Designing a minibinder against Fish-egg lectin-like

The target is Fish-egg lectin-like from Gnathostomata, possibly a single domain of it: MSLRTVILLISCLLGTNLAMDCREVPGKLKQIDAGLGQVFGVNENDRVYTLYGGSWTQLPGALKHVTVGPSGVWGVNKNNQIYKLVGGGWVQVGGSMKQVDAGGHQFVVGVNMTNNVYCMGRYASVRYRGPGSPAPWNMLPGHLMYYSCGPNGCWGVNSAQDIYMRKWVTPAACEDNTDWQLISGKLAMIEVGTDGSVYGVDAVGDVYRRDGITAANPAGIDWIYESPCTKSKHVSYDAGHLWVITKDNRILDCVV

The starting binder is: MDDDDDEIDDVLSHEELGGMTTAEKRAHLESLLENAENYSPQVVKAIRFFLEQVLQEAAEEAAQ

The predicted pose of the binder on its target:
Amino acid sequence: MSLRTVILLISCLLGTNLAMDCREVPGKLKQIDAGLGQVFGVNENDRVYTLYGGSWTQLPGALKHVTVGPSGVWGVNKNNQIYKLVGGGWVQVGGSMKQVDAGGHQFVVGVNMTNNVYCMGRYASVRYRGPGSPAPWNMLPGHLMYYSCGPNGCWGVNSAQDIYMRKWVTPAACEDNTDWQLISGKLAMIEVGTDGSVYGVDAVGDVYRRDGITAANPAGIDWIYESPCTKSKHVSYDAGHLWVITKDNRILDCVV
Amino acid sequence: MDDDDDEIDDVLSHEELGGMTTAEKRAHLESLLENAENYSPQVVKAIRFFLEQVLQEAAEEAAQ
Repeated sequence: MSLRTVILLISCLLGTNLAMDCREVPGKLKQIDAGLGQVFGVNENDRVYTLYGGSWTQLPGALKHVTVGPSGVWGVNKNNQIYKLVGGGWVQVGGSMKQVDAGGHQFVVGVNMTNNVYCMGRYASVRYRGPGSPAPWNMLPGHLMYYSCGPNGCWGVNSAQDIYMRKWVTPAACEDNTDWQLISGKLAMIEVGTDGSVYGVDAVGDVYRRDGITAANPAGIDWIYESPCTKSKHVSYDAGHLWVITKDNRILDCVV
Repeated sequence: MDDDDDEIDDVLSHEELGGMTTAEKRAHLESLLENAENYSPQVVKAIRFFLEQVLQEAAEEAAQ
């Protein structure tokens, strides 16, 4: 256990500002995603919310997972049907996914029910408006349970909680560069923010940030323990805020 | 919260709105706001959110 980890644990016990500066936001969500200054989430009844006008605003429909990023707002429902938010509603997209991520550099990625990995290039993803729009999913090699992309590459975890990363994934060719790099550590979920920051939560509910990410080294160097002073199950980072869903569905807004 | 589930789904019907152009969606949402007193405050906020999304969509189409 590093000195920094000990200092953060002591800061939570003493109630000091040395741990992350977190505030509990009213409401309960099971999953949250932040990107481009927007925040979306879903509760245990699959109802969809967005942070708008200073409070949670309920949207129509039902999703088990929602994601926001440069290609828009996307989600999947309990039947693994895929939706994109288009103006005044959710429009179904072809295919079946248990998780999708819109945080890529204008492309969308997803994993299906047998852990196959897919991406939809930026041209189709950004322009999708309904059944007349092309929605080609390109299959990637490998198997993941959770997959998230940002400007410097894509990160995922498999069913054994192993961490994999793909470098230099481009919007025009999200399926290129199919070499997976194994990254040390274990995580249950991983999210890449719009600025390329990488956060994840392990199986016991501890939060980690990837340190040392640069253009020259998009895989970074090490995992840094981050303390929201509670056990977590889901995180999403955008614009200086780490959004945290606790094991009991509380919502924390943490300034980092 | 439970009271808004049915109203939100009824007022912001995916099936009705999904068949509209961007201009038709804008006109429809603006018409709903002209009668905002007929809806709960949470439904009015959802309508405003969708109008903002439709206006952004229209601006992107005009810039192409």

All structures and outcomes here are computational predictions, not experimental measurements.

Q: In binder helix 4, F50 rests against target L59, P60, L85 and G88, while E52 hydrogen-bonds to target Y52. What do F50N and E52M do?

A: The calculation strongly disfavors the pair and finds no reliable bound arrangement. A polar asparagine probably suits that nonpolar patch poorly, and methionine cannot replace glutamate's hydrogen bond, but their effects cannot be separated. The starting design remains the current lead.

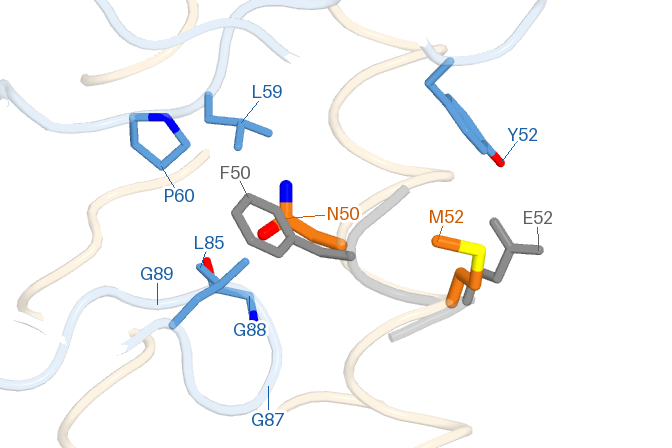
F50N and E52M near target Y52, L59, P60 and L85, with old side chains gray, new ones orange and target residues blue. Here and below, any dashes link polar atoms that lie close in one sampled model; some don't hold up in repeat predictions, and the text doesn't count them.

Q: Binder E60, late in helix 4, only grazes target R129. How does E60P fare?

A: Predicted binding is essentially unchanged, and the substitution is dropped. Proline makes no lasting target contact, and binder D5 loses its salt bridge to target R47. Position 60 seems peripheral enough to tolerate even a helix breaker.

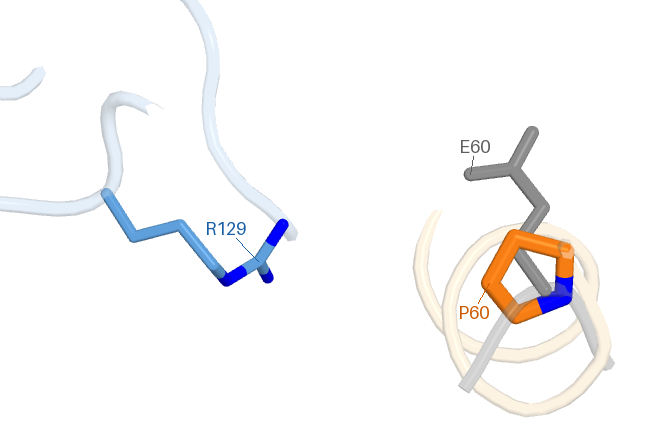
E60P beside target R129.

Q: Binder D9, in helix 1, forms a salt bridge with target R47 and a hydrogen bond to the target's G61 backbone. What happens with D9Y?

A: This step is predicted to weaken binding and is set aside. Tyrosine keeps the G61 bond, hydrogen-bonds to R47 and leans on R47 and P60. Binder D4 takes over from D5 in pairing with R47. The added bulk apparently does not repay the lost charge at position 9.

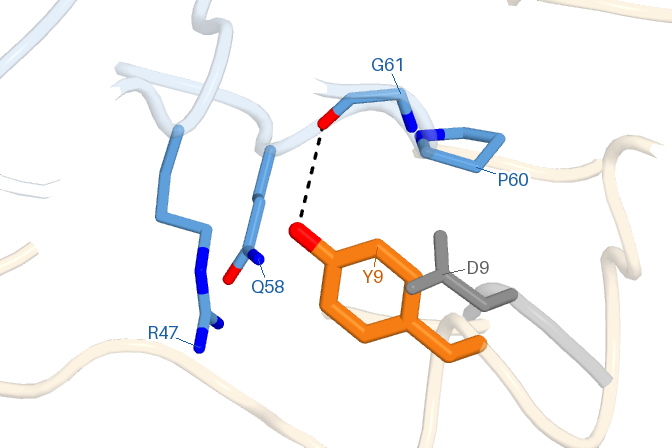
D9Y with target R47, P60 and G61.

Q: Binder H14, in helix 2, lies against target W90 and hydrogen-bonds to its backbone. Binder D4 and Q42 merely brush target Q58 and T57, respectively. What comes of D4Q, H14W and Q42Y?

A: The trio is disfavored by the calculation, so the current lead stands. The tryptophan spreads over target P60, G61, Y83 and W90 but lacks the hydrogen bond, while the other two stay marginal. Binder D5 also loses its bond to target Q58, and binder F50 its contact with target L85. Broader contact at one spot may come at a cost elsewhere.

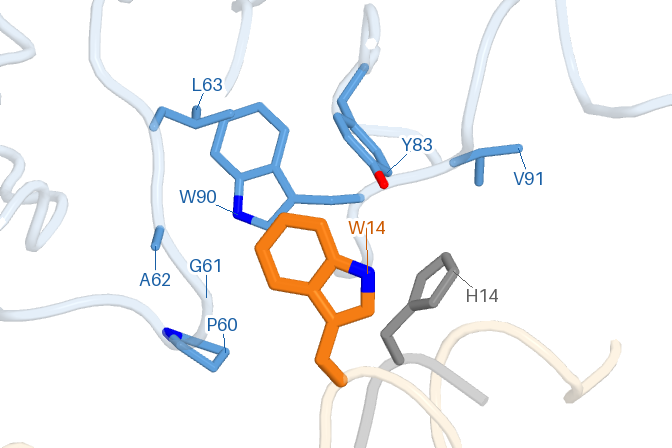
H14W among target P60, G61, Y83 and W90.

Q: Binder E57, in helix 4, makes a salt bridge with target R129. What is the effect of E57Q?

A: It is predicted to strengthen binding and enters the current lead. Glutamine hydrogen-bonds to the target's G87 backbone instead, while binder D5 loses its bond to target Q58. An amide can donate a hydrogen bond where a carboxylate cannot, which may suit this loop better than an exposed charge pair.

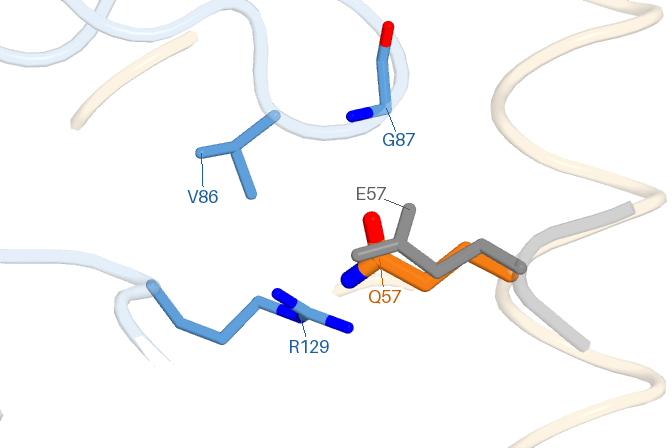
E57Q with target V86, G87 and R129.

Q: Binder I8, in helix 1, sits on target Q58, L59 and P60. In helix 4, Q42 skims target W56, and K45 hydrogen-bonds to target S55, T57 and the Y52 backbone. What about I8V, Q42K and K45Q?

A: Predicted binding weakens sharply, with no dependable complex, and the set is discarded. The step trims a nonpolar side chain and moves a positive charge along helix 4, but the earlier contacts do not reveal which change matters.

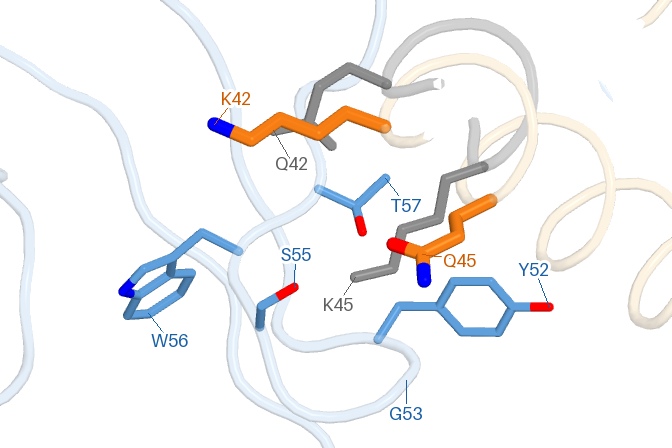
Q42K and K45Q, overlaid on the earlier pose, near target Y52, S55, W56 and T57.

Q: Binder F49, in helix 4, nestles among target F40, T50, Y52, L59 and L85. Binder L12, in a loop, touches target P60, and binder E60 is just within reach of target R129. How do L12E, F49I and E60G fare?

A: They are heavily disfavored and not kept. No credible complex emerges. Isoleucine may fill the pocket less well than a flat ring, though a charge beside P60 or a flexible glycine in the helix could also contribute.

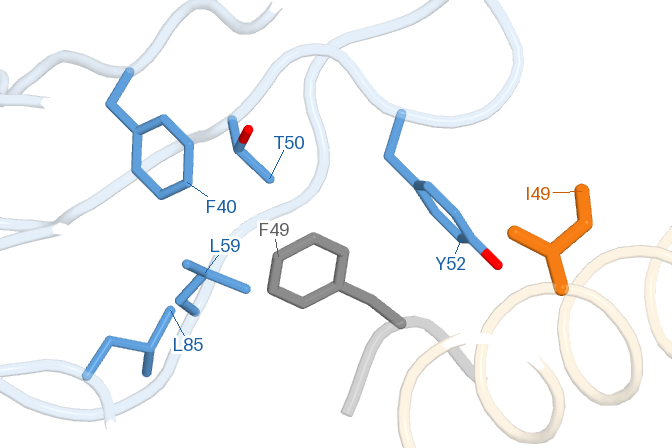
F49I, overlaid on the earlier pose, among target F40, T50, Y52, L59 and L85.

Q: Binder L29, in helix 3, has no regular target contact, and binder F50 covers target L59, P60, L85 and G88. What follows from L29F and F50L?

A: The calculation favors the pair, and both join the current lead. Leucine retains P60 and G88, the new phenylalanine just reaches G88, and binder H14 settles against target P60 and G61. Redistributing nonpolar bulk may improve the fit around G88, although neither substitution is tested alone.

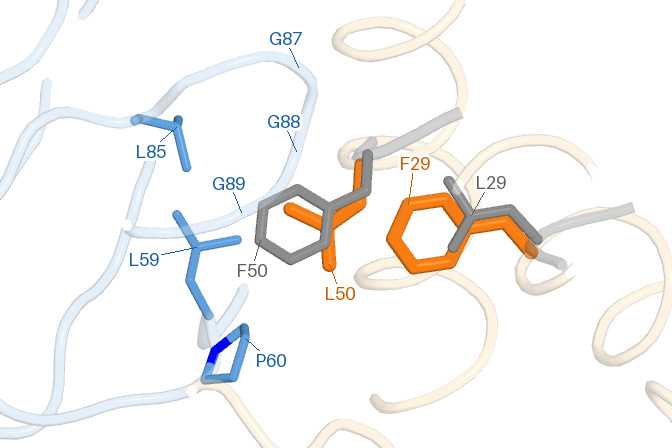
L29F and F50L near target L59, P60, L85 and G88.

Q: Binder L12 meets target P60, binder F49 contacts target F40, T50, Y52 and L59, and binder E52 hydrogen-bonds to target Y52. What do L12Y, F49D and E52N bring?

A: They are predicted to weaken binding greatly, leaving no trustworthy placement, and are dropped. Burying aspartate's charge in a largely nonpolar pocket is the likeliest cause, but the other substitutions may share the blame.

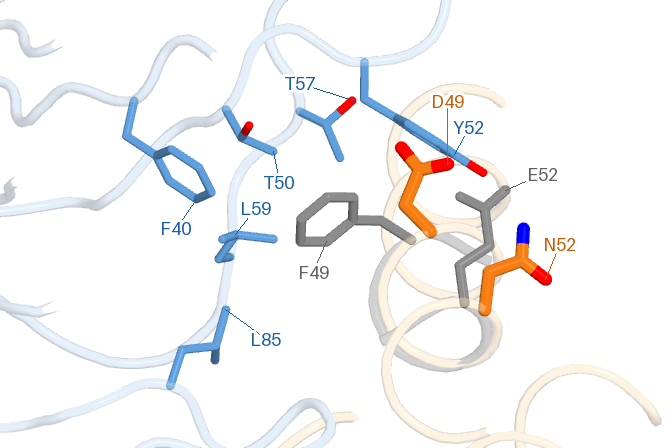
F49D and E52N, overlaid on the earlier pose, near target F40, T50, Y52 and L59.

Q: Binder K25, in helix 3, touches target G87 and hydrogen-bonds to the backbone of target V86 and G87. What does K25R change?

A: This substitution is favored by the calculation and carried forward. Arginine keeps those bonds and lies against target G89. Binder F29 now rests on target G88, and binder Q57 regains its bond to the G87 backbone. Arginine's broad, donor-rich tip probably suits the exposed carbonyls of this glycine-rich loop.

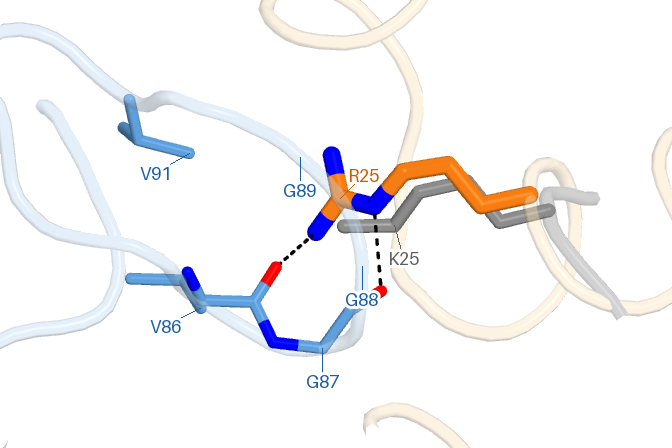
K25R beside the target loop from V86 to G89.

Q: Binder D4, in the first loop, makes no lasting contact, binder I8 touches target Q58 and P60, and binder L12 also meets P60. How do D4E, I8V and L12A do?

A: Predicted binding weakens, so the current lead stays. Glutamate remains free, valine contacts target Q58 through P60, and alanine still reaches P60. However, binder H14 loses target P60 and G61, and binder R25 loses target G89. Shrinking neighboring nonpolar side chains together may leave the fit around P60 too loose.

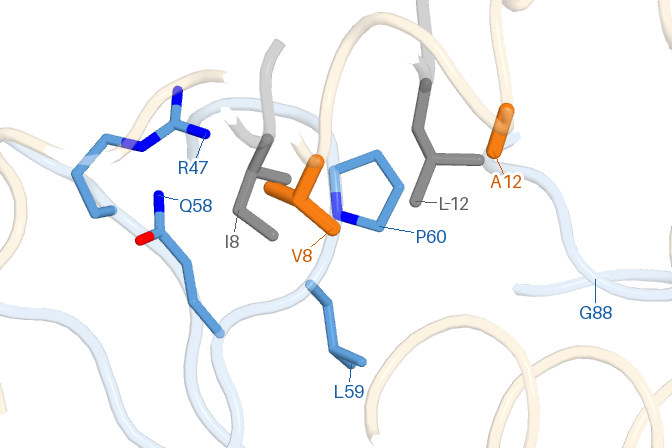
I8V and L12A near target Q58, L59 and P60.

Q: Binder H14 now leans on target P60 and G61, binder E34 in helix 3 has no regular target partner, and binder V54 in helix 4 touches target G87. What results from H14P, E34A and V54A?

A: Together they are predicted to strengthen binding, and all pass into the current lead. Positions 14 and 54 keep their partners, and A34 stays clear of the target. Binder R48, Q53 and E61 gain contact with target Y52, G87 and R129, respectively, while binder Q57 loses its G87 hydrogen bond and its R129 contact. Proline may steady the start of helix 2, and alanine may let helix 4 sit closer, but the credit cannot be divided.

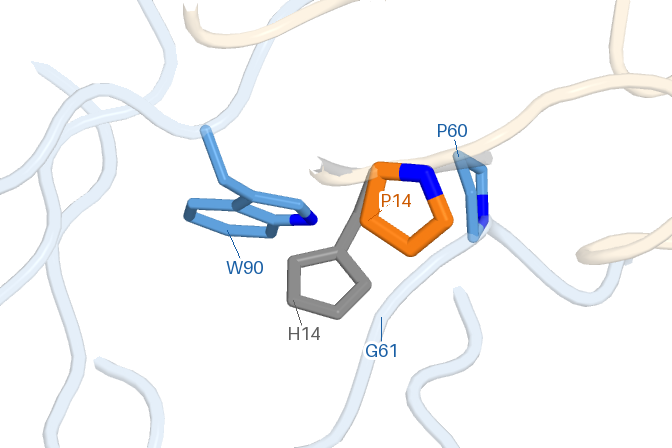
H14P with target P60, G61 and W90.

Q: Binder I8 lies along target Q58, L59 and P60, while binder H28, in helix 3, has no steady partner on the target. What do I8V and H28K do?

A: The calculation shows no real preference, and neither is adopted. Valine keeps the same partners and lysine finds none. With binder L12 intact, a slightly smaller side chain seems adequate at position 8.

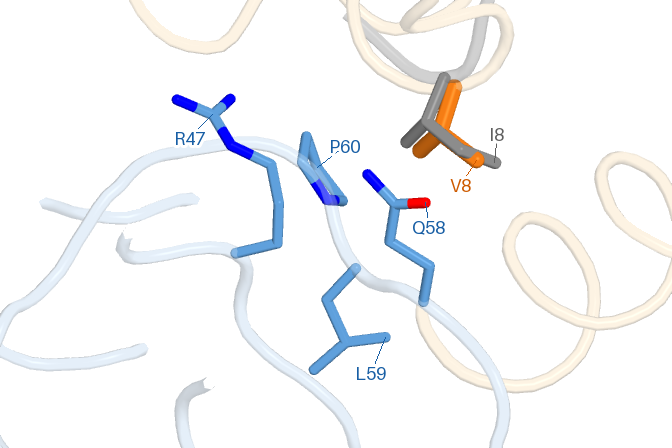
I8V along target Q58, L59 and P60.

Q: Binder R25 hydrogen-bonds to the target's V86 backbone and rests on target G89. What happens with R25L?

A: The calculation disfavors it by a wide margin, and arginine stays. The binder shifts position, leaving leucine in faint contact with target L14. Binder Q53 loses target L85 and G87, and binder E61 loses target R129. Leucine's side chain cannot donate hydrogen bonds as lysine and arginine do, so the binder probably loses an anchor.

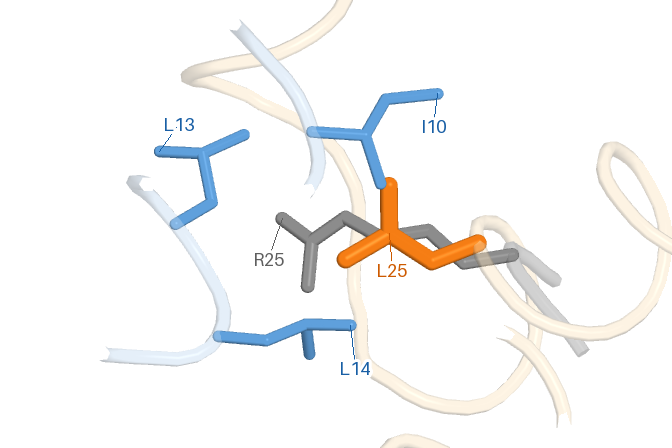
R25L, with the old binder overlaid on the new pose, near target I10, L13 and L14.

Q: Binder F49 occupies the pocket formed by target F40, T50, Y52 and L59. How does F49R fare?

A: A large loss of binding is predicted, with no convincing complex, and phenylalanine stays. This substitution comes alone, so it shows directly that the calculation is sensitive to position 49. Arginine likely fits the pocket badly and carries a charge that is costly to bury.

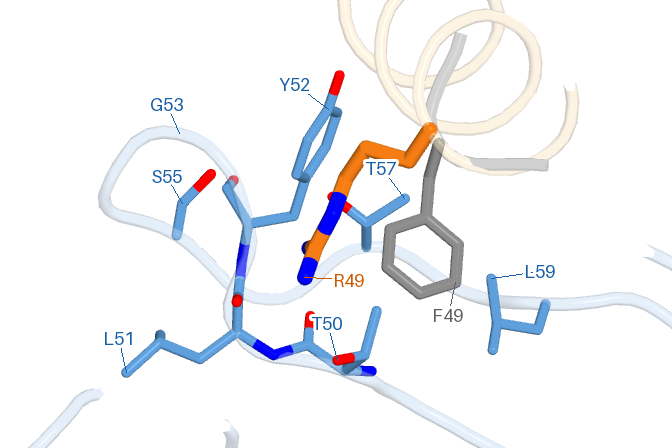
F49R, overlaid on the earlier pose, near target T50, Y52, T57 and L59.

Q: Binder D5, in the first loop, grazes target Q58, and binder I8 spans target Q58 through P60. Binder K45 touches target Y52, G53 and T57 and hydrogen-bonds to S55 and the Y52 backbone. What comes of D5E, I8V and K45Q?

A: Predicted binding holds about level, and the current lead is retained. Glutamate reaches target R47 and forms a backbone hydrogen bond with Q58, valine keeps its partners, and glutamine only rests on Y52. Binder R25 adds contact with target G88. K45's hydrogen bonds appear dispensable here, or are offset by the gains. That casts suspicion on Q42K in the earlier step with I8V and K45Q, although the binder has changed since.

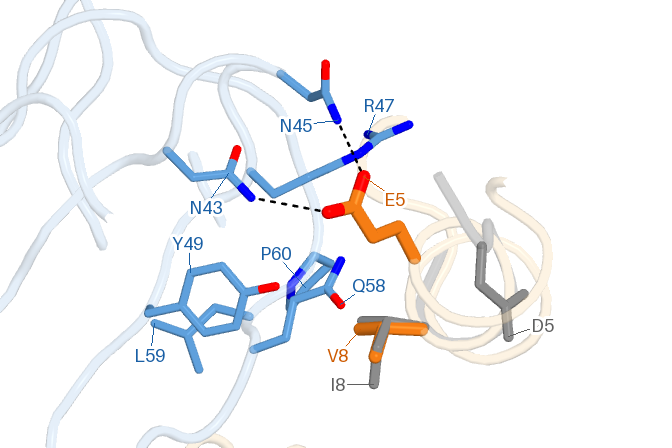
D5E and I8V near target R47, Q58, L59 and P60.

Q: Binder L17, in helix 2, lightly brushes target P60, G88 and G89. Binder K45 hydrogen-bonds to target Y52 and S55, and binder F49 sits among target F40, T50, Y52 and L59. What is the effect of L17R, K45H and F49Y?

A: The set is strongly disfavored, yields no reliable bound model and is discarded. Tyrosine's hydroxyl may not fit the pocket, or arginine may crowd the surface near P60. The step isolates neither, nor the histidine.

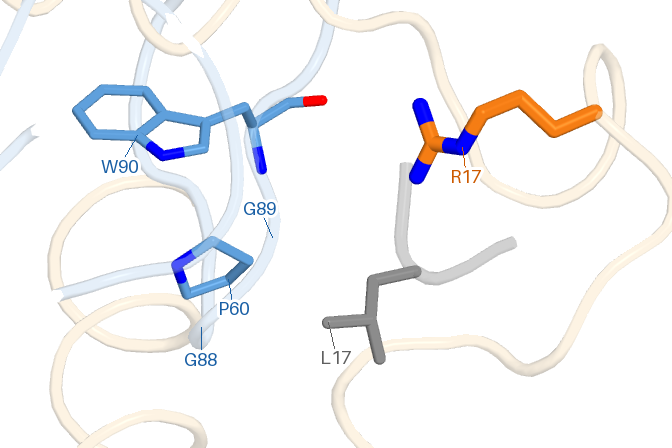
L17R, overlaid on the earlier pose, near target P60, G88, G89 and W90.

The best design overall carries H14P, K25R, L29F, E34A, F50L, V54A and E57Q, and is predicted to bind far better than the start: MDDDDDEIDDVLSPEELGGMTTAERRAHFESLLANAENYSPQVVKAIRFLLEQALQQAAEEAAQ

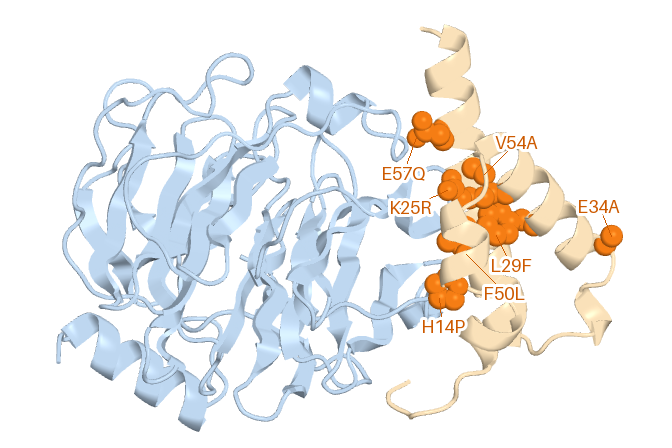
The whole final complex, with the target pale blue, the binder pale orange and side chains that differ from the start as orange spheres.

Q: What does this target want from a binder?

A: The predictions favor phenylalanine at binder position 49, in the pocket of target F40, T50, Y52 and L59. Every design that replaces it is strongly disfavored, though only arginine is tried alone. Around target P60 and G88, they favor nonpolar side chains such as binder I8, L12, P14, F29 and L50, with valine tolerated at position 8.

Along the target's V86 to G89 loop, the predictions favor a hydrogen-bond donor at binder position 25, arginine over lysine, and neutral glutamine over glutamate at 57. A small alanine at 54 fits there too. Around the rim, aspartate at binder position 9 is preferred to tyrosine for pairing with target R47. Binder K45, R48 and E52 flank target Y52, and binder E61 pairs with target R129, though none of these is tested alone.

The calculations argue against a charge at binder position 49 or leucine at 25. Less certainly, they warn against a polar residue at 50, shrinking 8 and 12 together, and adding bulk merely to gain contacts.